# Fitting a minibinder to a sigma factor domain

An arginine stands out on one helix of the target, a long, charged side chain at the edge of a patch of leucines. The target is an RNA polymerase sigma factor 70 region 4 type 2 domain-containing protein from Alphaproteobacteria.

Target sequence: MTASSAADGPIGNEGGCGDPADPPCDFDDAELEAILREFIGTLIGLLQPHCAEVVWRAEILDQTPPEIAQEMKLSERTVTERLRAGRSALLHLVMMTLQPPSEA

Starting minibinder, 89 residues: PLSRAVLLAAIVAAAFAIAARLLSPGGSSRREAKRRVWSAMSPSSRESYYEILRLARSGDPSDEEELEEAARDFVEDLYELFEELEERR

Backbone model:
């Protein structure tokens, strides 16, 4: 048996979506996820191509690093490195979309 | 036309999901990674997330500026956590 009641939630989930293990989320997750996919997909198009493909597979298609490595014929290390770089660039792009126009 | 409040909430959710994967040491489940990021965030950052969700649900245009600022603060905190972890490695 695992987990304290407040901090942990369900365990052993490696492919599912929508499980209630995190902070309260009263927002309509299906609508939010559709918007999230469009927004992320647009930003992924701004990434370098080799990062964009790996990130697209991870974030949009929900593939795991081993699955991505197998399909792209890359090592898992290369996939992980590209994911790190691409996700960092995505986070930076998200910050830029929230900044006032006067700073651009 | 799409509600701006819903768009901002989606942006925050995207940032959270991305940051969780960046800060996950690998081998962790997606849900466990999100929980660790949540636990590492300051109380004020957590309050910002809750406020973002409440403001987005209300859909009131007069709250848009407050929602935007809360979203920006939340994402900045996520980026700072990423940089801090990169340096301590």
């Amino acid at each position: 048996m695992t987990a304290s009641s407040a901090a942990d939630g369900p365990i052993g989930n490696e492919g599912g979506c929508g499980d209630p293990a995190d902070p309260p989320c009263d927002f309509d997750d299906a609508e939010l996820e559709a918007i999230l996919r469009e927004f992320i997909g647009t930003l992924i198009g701004l990434l370098q191509p080799h990062c964009a493909e790996v990130v697209w597979r991870a974030e949009i298609l929900d593939q795991t690093p081993p699955e991505i490595a197998q399909e792209m014929k890359l090592s898992e290390r290369t996939v992980t490195e590209r994911l790190r770089a691409g996700r960092s660039a995505l986070l930076h792009l998200v910050m830029m979309t929230l900044q006032p126009p006067s700073e651009a | 036309p799409l509600s701006r409040a819903v768009l901002l909430a989606a942006i925050v959710a995207a940032a959270f999901a991305i940051a969780a994967r960046l800060l996950s040491p690998g081998g962790s489940s997606r849900r466990e990674a999100k929980r660790r990021v949540w636990s590492a965030m300051s109380p004020s950052s957590r309050e910002s997330y809750y406020e973002i969700l409440r403001l987005a649900r209300s859909g009131d245009p007069s709250d848009e500026e407050e929602l935007e600022e809360a979203a920006r603060d939340f994402v900045e905190d996520l980026y700072e956590l990423f940089e801090e972890l990169e340096e301590r490695r």

That arginine is target Arg87, and the binder's first and fourth helices cover the patch beside it. Each round edits the incumbent, the best binder so far, and edits carry forward only when they produce a new incumbent. All structures and outcomes come from comparing computer predictions, with nothing measured.

## The hydrophobic patches and their charged borders

Problem: Binder Tyr79 rests against target Leu91 and Met95. What happens on changing tyrosine 79 to leucine?

Solution: Predicted binding is about the same, so the incumbent stays. Leucine keeps target Leu91 and trades Met95 for His92, suggesting that an aromatic ring is optional here.

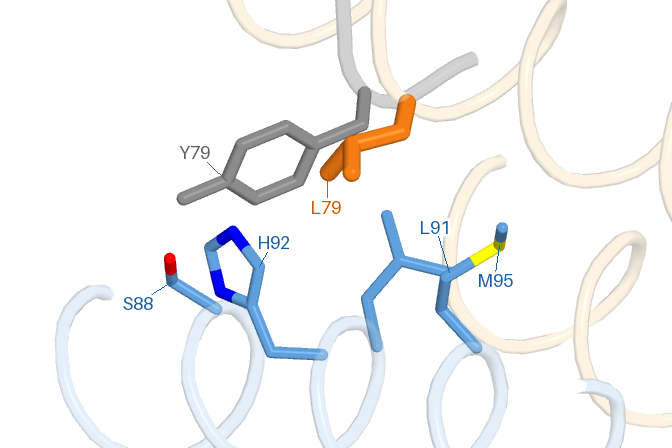
Tyrosine 79 to leucine, with the old side chain gray, the new one orange, and target Ser88, Leu91, His92 and Met95 blue. These views use one predicted model apiece and draw its polar contacts as dashes; the text goes by what most predictions agree on, which may be fewer bonds.

Problem: Binder Ala13 grazes target Leu32 and Leu36. How does alanine 13 to glutamate fare?

Solution: The design is predicted to bind better and becomes the incumbent. Glu13 only brushes those leucines and target Phe27, so its contacts leave the gain unexplained.

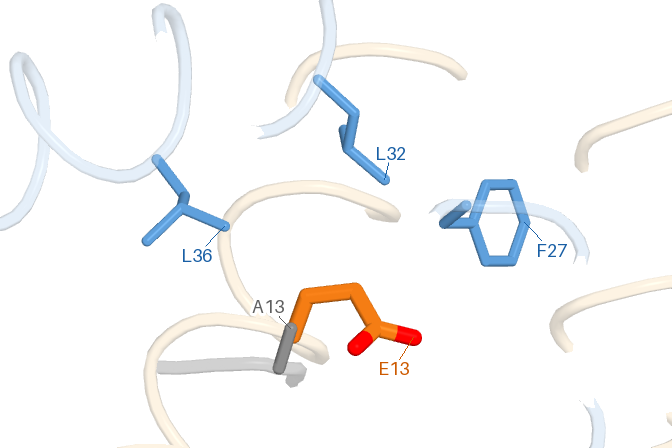
Alanine 13 to glutamate beside target Phe27, Leu32 and Leu36.

Problem: Binder Leu22 lies against target Arg84 and Arg87, while binder Arg31 pairs with target Asp22. What about leucine 22 to tryptophan with arginine 31 to lysine?

Solution: The pair is predicted to diminish binding. The modelled pose is too uncertain to read contacts from, so crowding by tryptophan is only a guess.

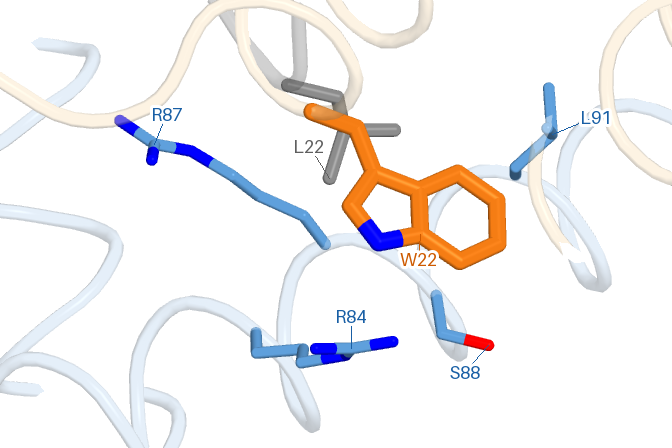
Leucine 22 to tryptophan with target Arg84, Arg87, Ser88 and Leu91.

Problem: Binder Glu68 skims target Leu98, and binder Glu86 forms a salt bridge with target Arg84. What follows from glutamate 68 to aspartate plus glutamate 86 to serine?

Solution: This design is predicted to bind more weakly. Asp68 has no lasting contact, and Ser86 hardly reaches target Arg84. The lost charge pair is a plausible cause.

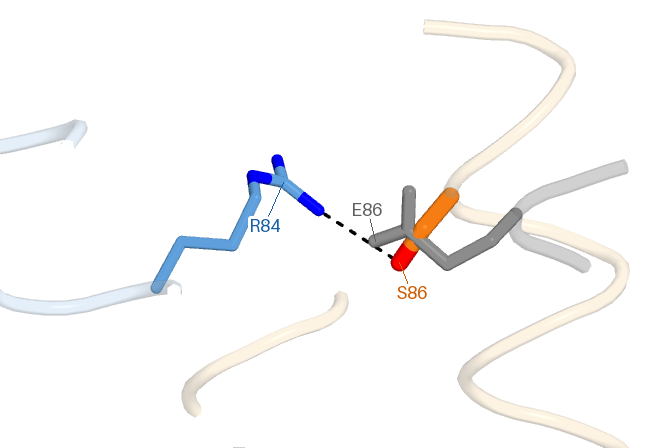
Glutamate 86 to serine near target Arg84.

Problem: Binder Glu68 still sits at the fringe of target Leu98. What does glutamate 68 to threonine do alone?

Solution: Predicted binding hardly moves, and the incumbent stands. The faint contact vanishes without apparent cost, which casts more suspicion on position 86 in the previous round.

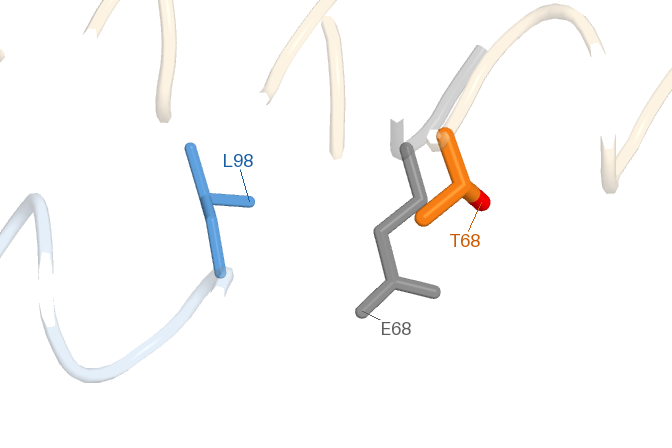
Glutamate 68 to threonine near target Leu98.

Problem: Binder Leu22 leans on target Arg84 and Arg87. How does leucine 22 to glutamine compare?

Solution: It is predicted to bind more tightly, giving a new incumbent. Glutamine keeps both contacts and adds a hydrogen bond to target Arg87, while binder Arg21 gains bonds to target Asp62 and the Ala58 backbone. A slender polar side chain probably suits these arginines because it can both lie along them and accept a hydrogen bond.

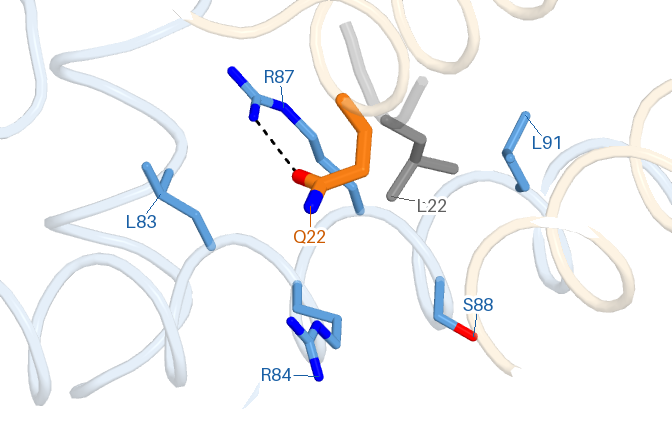
Leucine 22 to glutamine among target Arg84, Arg87 and Ser88.

## Around target Ile35 and the proline-rich loop

Problem: Binder Ala10 nestles against target Leu32, Ile35 and Leu36. What comes of alanine 10 to valine?

Solution: The design is predicted to bind about equally well and is set aside. Valine meets target Ile35 and Leu36 but gives up Leu32, so its extra bulk seems to buy little.

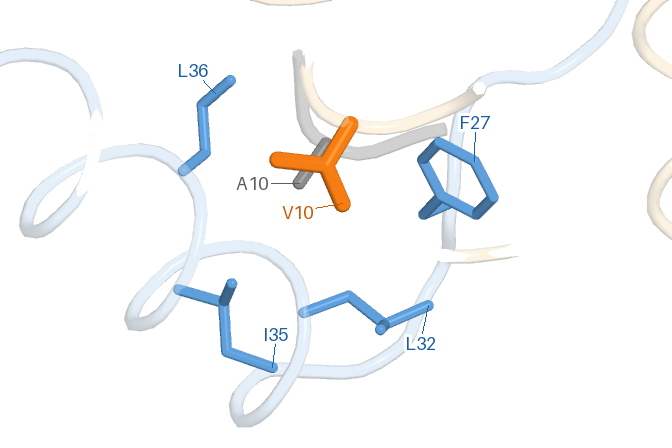
Alanine 10 to valine among target Phe27, Leu32, Ile35 and Leu36.

Problem: Neither Val12 nor Ser39 of the binder consistently touches the target. What about valine 12 to isoleucine with serine 39 to glutamine?

Solution: The result is predicted to bind far worse. Ile12 stays clear of the target and Gln39 merely brushes target Ala21, so the contacts do not explain the loss.

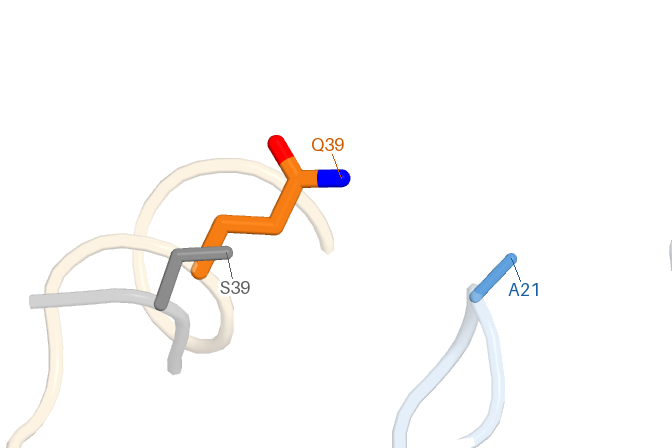
Serine 39 to glutamine near target Ala21.

Problem: Binder Leu2 has no stable contact, binder Ala10 meets target Leu32, Ile35 and Leu36, and binder Tyr50 lies on target Pro24. How do leucine 2 to proline, alanine 10 to valine and tyrosine 50 to arginine fare together?

Solution: They are predicted to boost binding, and all three enter the incumbent. Pro2 settles on target Ile35, Val10 adds target Phe39, and Arg50 skims target Pro20 and Pro24. Broader hydrophobic packing may help, but valine alone was neutral and no single edit can take the credit.

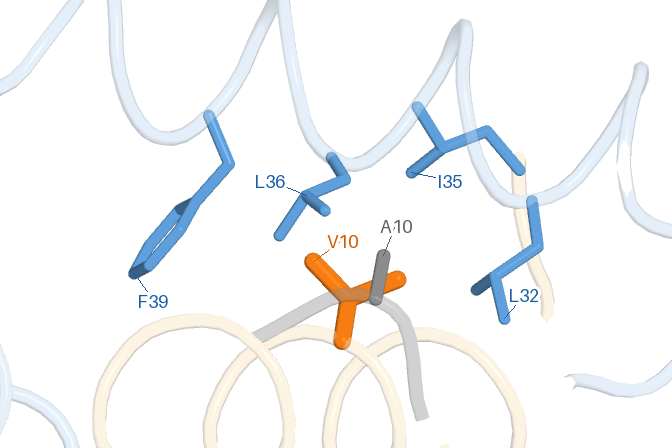
Alanine 10 to valine among target Leu32, Ile35, Leu36 and Phe39.

Problem: Binder Pro2 now rests on target Ile35, and binder Leu8 grazes target Leu98. What follows from proline 2 to serine with leucine 8 to isoleucine?

Solution: Binding is predicted to weaken. Neither new residue holds a target contact, which fits a useful role for proline without isolating it.

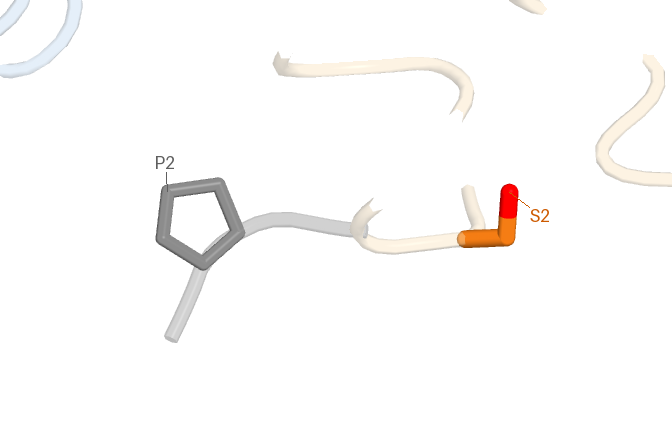
Proline 2 to serine, with the old binder overlaid on the new pose and no target residue near enough to draw.

Problem: In this incumbent, binder Arg31 forms a salt bridge with target Glu14. What does arginine 31 to methionine do?

Solution: Predicted binding is essentially level, and the incumbent remains. Methionine lightly touches target Pro23 and Cys25. The bridge may be dispensable, or offset by a new one between binder Arg57 and target Asp26.

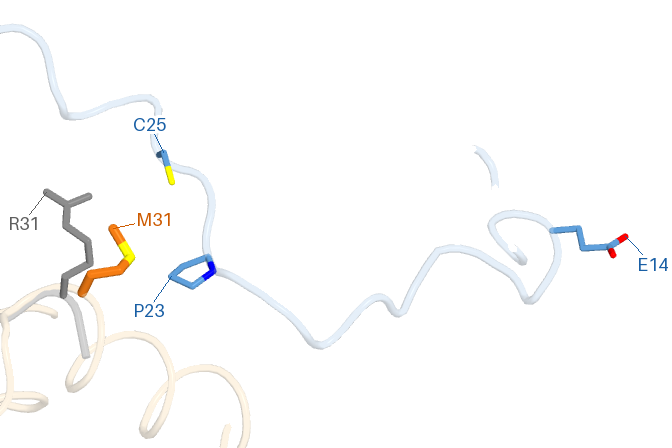
Arginine 31 to methionine with target Glu14, Pro23 and Cys25.

Problem: Binder Glu13 presses on target Leu36, and binder Val75 on target Met95 and Leu98. What about glutamate 13 to arginine with valine 75 to isoleucine?

Solution: The design is predicted to bind far more weakly. Yet Arg13 gains salt bridges to target Asp26 and Glu33, and Ile75 keeps valine's partners. Lost contacts with target Val94 and the Arg84 backbone hint that the binder's first helix shifts, though either edit could be responsible.

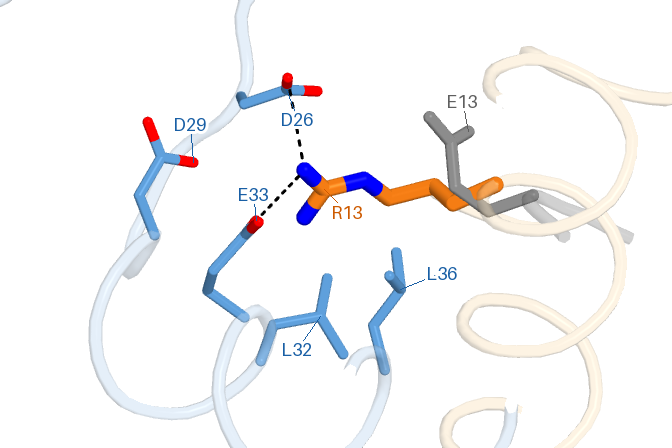
Glutamate 13 to arginine among target Asp26, Asp29, Glu33 and Leu36.

## Between target Glu59 and Leu90

Problem: Binder Ile18 fits against target Arg87, Leu90 and Leu91. How does isoleucine 18 to valine fare?

Solution: The edit is predicted to diminish binding. Valine keeps the same partners but, being a carbon smaller, probably fills the space less well.

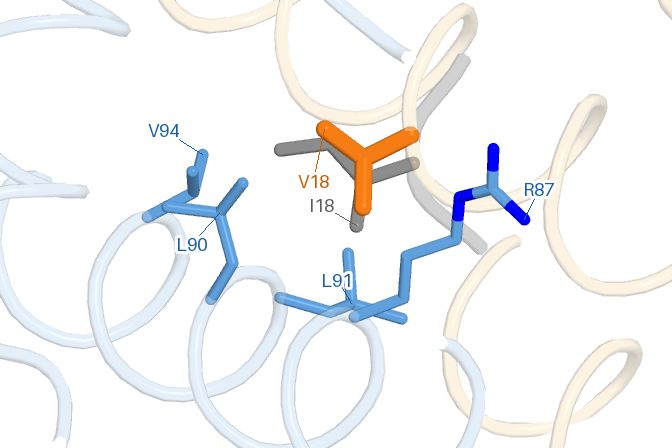
Isoleucine 18 to valine beside target Arg87, Leu90, Leu91 and Val94.

Problem: Binder Ile18 holds those same contacts, binder Arg21 engages target Ala58, Glu59, Asp62 and Arg87, and binder Glu76 skims target Met95. What comes of isoleucine 18 to proline, arginine 21 to asparagine and glutamate 76 to glycine?

Solution: The combination is predicted to bind worse. Pro18 meets target Glu59 and Leu90, while Asn21 offers only a hydrogen bond to that glutamate. The missing salt bridges may matter, as may the tendency of proline and glycine to destabilize helices.

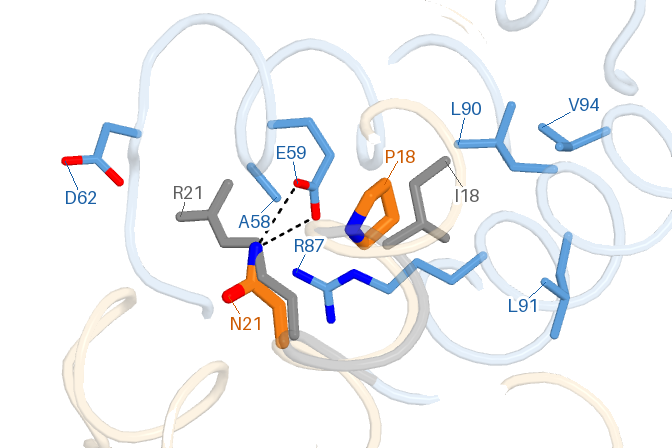
Isoleucine 18 to proline and arginine 21 to asparagine with target Glu59, Asp62, Arg87 and Leu90.

Problem: Binder Pro1 has no regular partner, while binder Ile18 touches target Arg87, Leu90 and Leu91. What about proline 1 to glycine with isoleucine 18 to leucine?

Solution: This design is predicted to bind more tightly and takes over as incumbent. Gly1 remains free, and Leu18 lies against target Glu59 and Leu90. Leucine branches farther from the backbone and may fit better, although the round does not separate the edits.

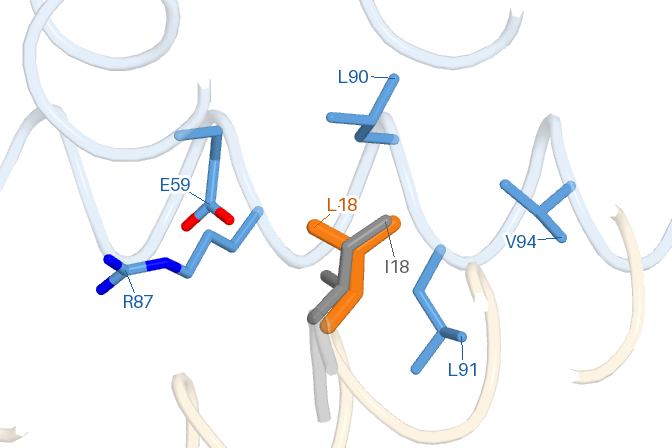
Isoleucine 18 to leucine among target Glu59, Arg87, Leu90 and Leu91.

## Along the binder's first and fourth helices

Problem: Binder Phe16 makes only glancing contact with target Pro23. What does phenylalanine 16 to glycine do?

Solution: It is predicted to diminish binding sharply. Gly16 has no lasting contact, and binder Val10 loses target Phe27 and Phe39. Replacing a large ring with flexible glycine may unsettle the helix that presents these residues.

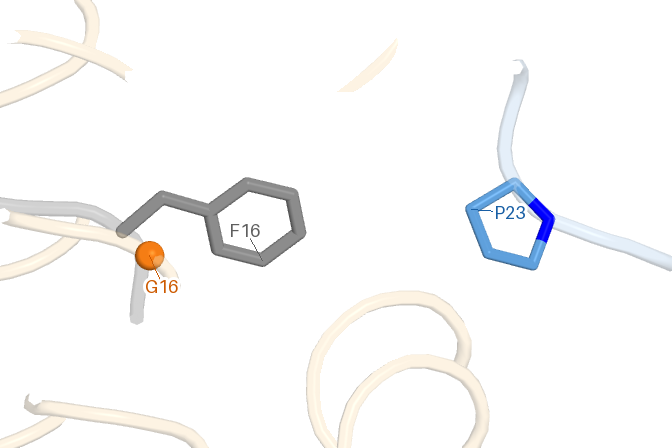
Phenylalanine 16 to glycine near target Pro23.

Problem: Binder Ala17 and Leu78 both lack a persistent target contact. How does alanine 17 to glycine with leucine 78 to alanine compare?

Solution: The pair is predicted to bind worse. Gly17 remains out of contact and Ala78 just reaches target Leu91. Weaker support within the binder is a possible reason.

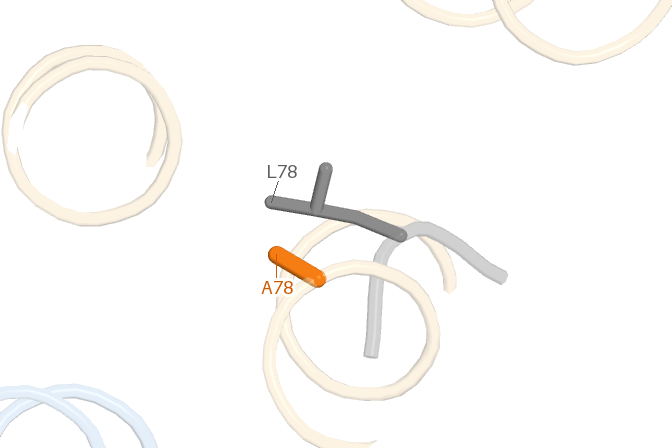
Leucine 78 to alanine, with no target residue close enough to show.

Problem: Binder Val6 brushes target Leu32 and Ile35. What follows from valine 6 to phenylalanine?

Solution: The design is predicted to bind much more weakly. Phe6 lies on target Ile35, but binder Pro2 loses that partner and binder Val10 loses target Phe27. The ring probably displaces its neighbours.

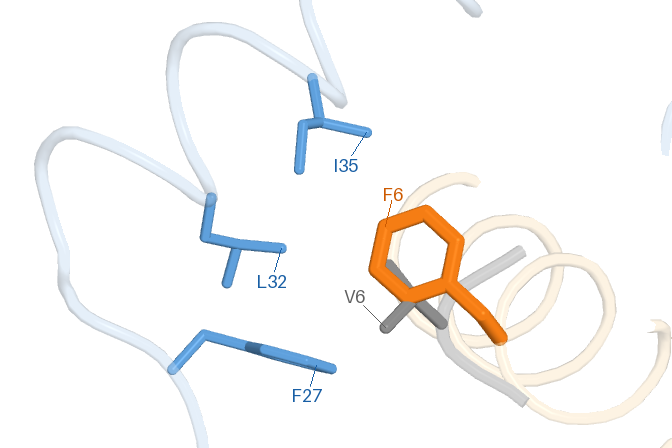
Valine 6 to phenylalanine beside target Phe27, Leu32 and Ile35.

Problem: Binder Tyr79 covers target Leu91 and Met95. What about tyrosine 79 to phenylalanine?

Solution: Predicted binding is practically unchanged, and tyrosine stays. The new ring keeps both partners, so the hydroxyl appears to contribute little.

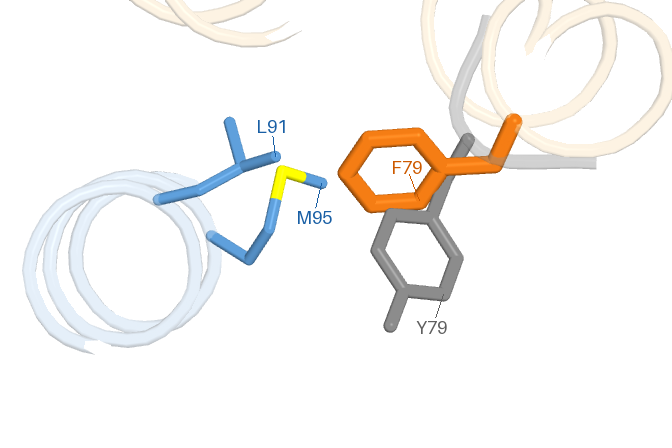
Tyrosine 79 to phenylalanine beside target Leu91 and Met95.

## The whole interface

The best design carries Gly1, Pro2, Val10, Glu13, Leu18, Gln22 and Arg50. It is predicted to bind far better than the start, with a confidently modelled interface.

Final sequence: GPSRAVLLAVIVEAAFALAARQLSPGGSSRREAKRRVWSAMSPSSRESYREILRLARSGDPSDEEELEEAARDFVEDLYELFEELEERR

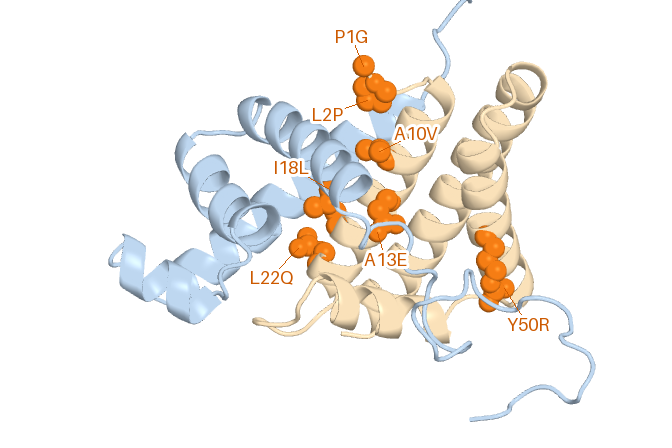
The final complex, with the target pale blue, the binder pale orange and side chains that differ from the start as orange spheres.

What does this target want? The predictions favor a hydrophobic strip of modest side chains: binder Pro2, Val10, Ile11 and Ala14 across target Ile35, Leu36, Phe39 and Ile40, continuing with binder Leu18 on target Leu90. Binder Val75, Tyr79 and Phe82 cover target Leu91, Met95 and Leu98, with leucine or phenylalanine also tolerated at position 79. Binder Trp38 lies along the target's proline-rich loop.

At the borders, the predictions favor polar partners: binder Gln22 against target Arg84, Arg87 and Ser88, binder Arg21 pairing with target Glu59 and Asp62, and probably binder Glu86 pairing with target Arg84. They also prefer glutamate to alanine at binder position 13.

On the binder, they argue against a bulky ring at 6, the smaller valine at 18 and glycine at 16. Tryptophan at 22, arginine at 13 and the other helix-weakening edits are suspect too, though each comes only in combination with other changes.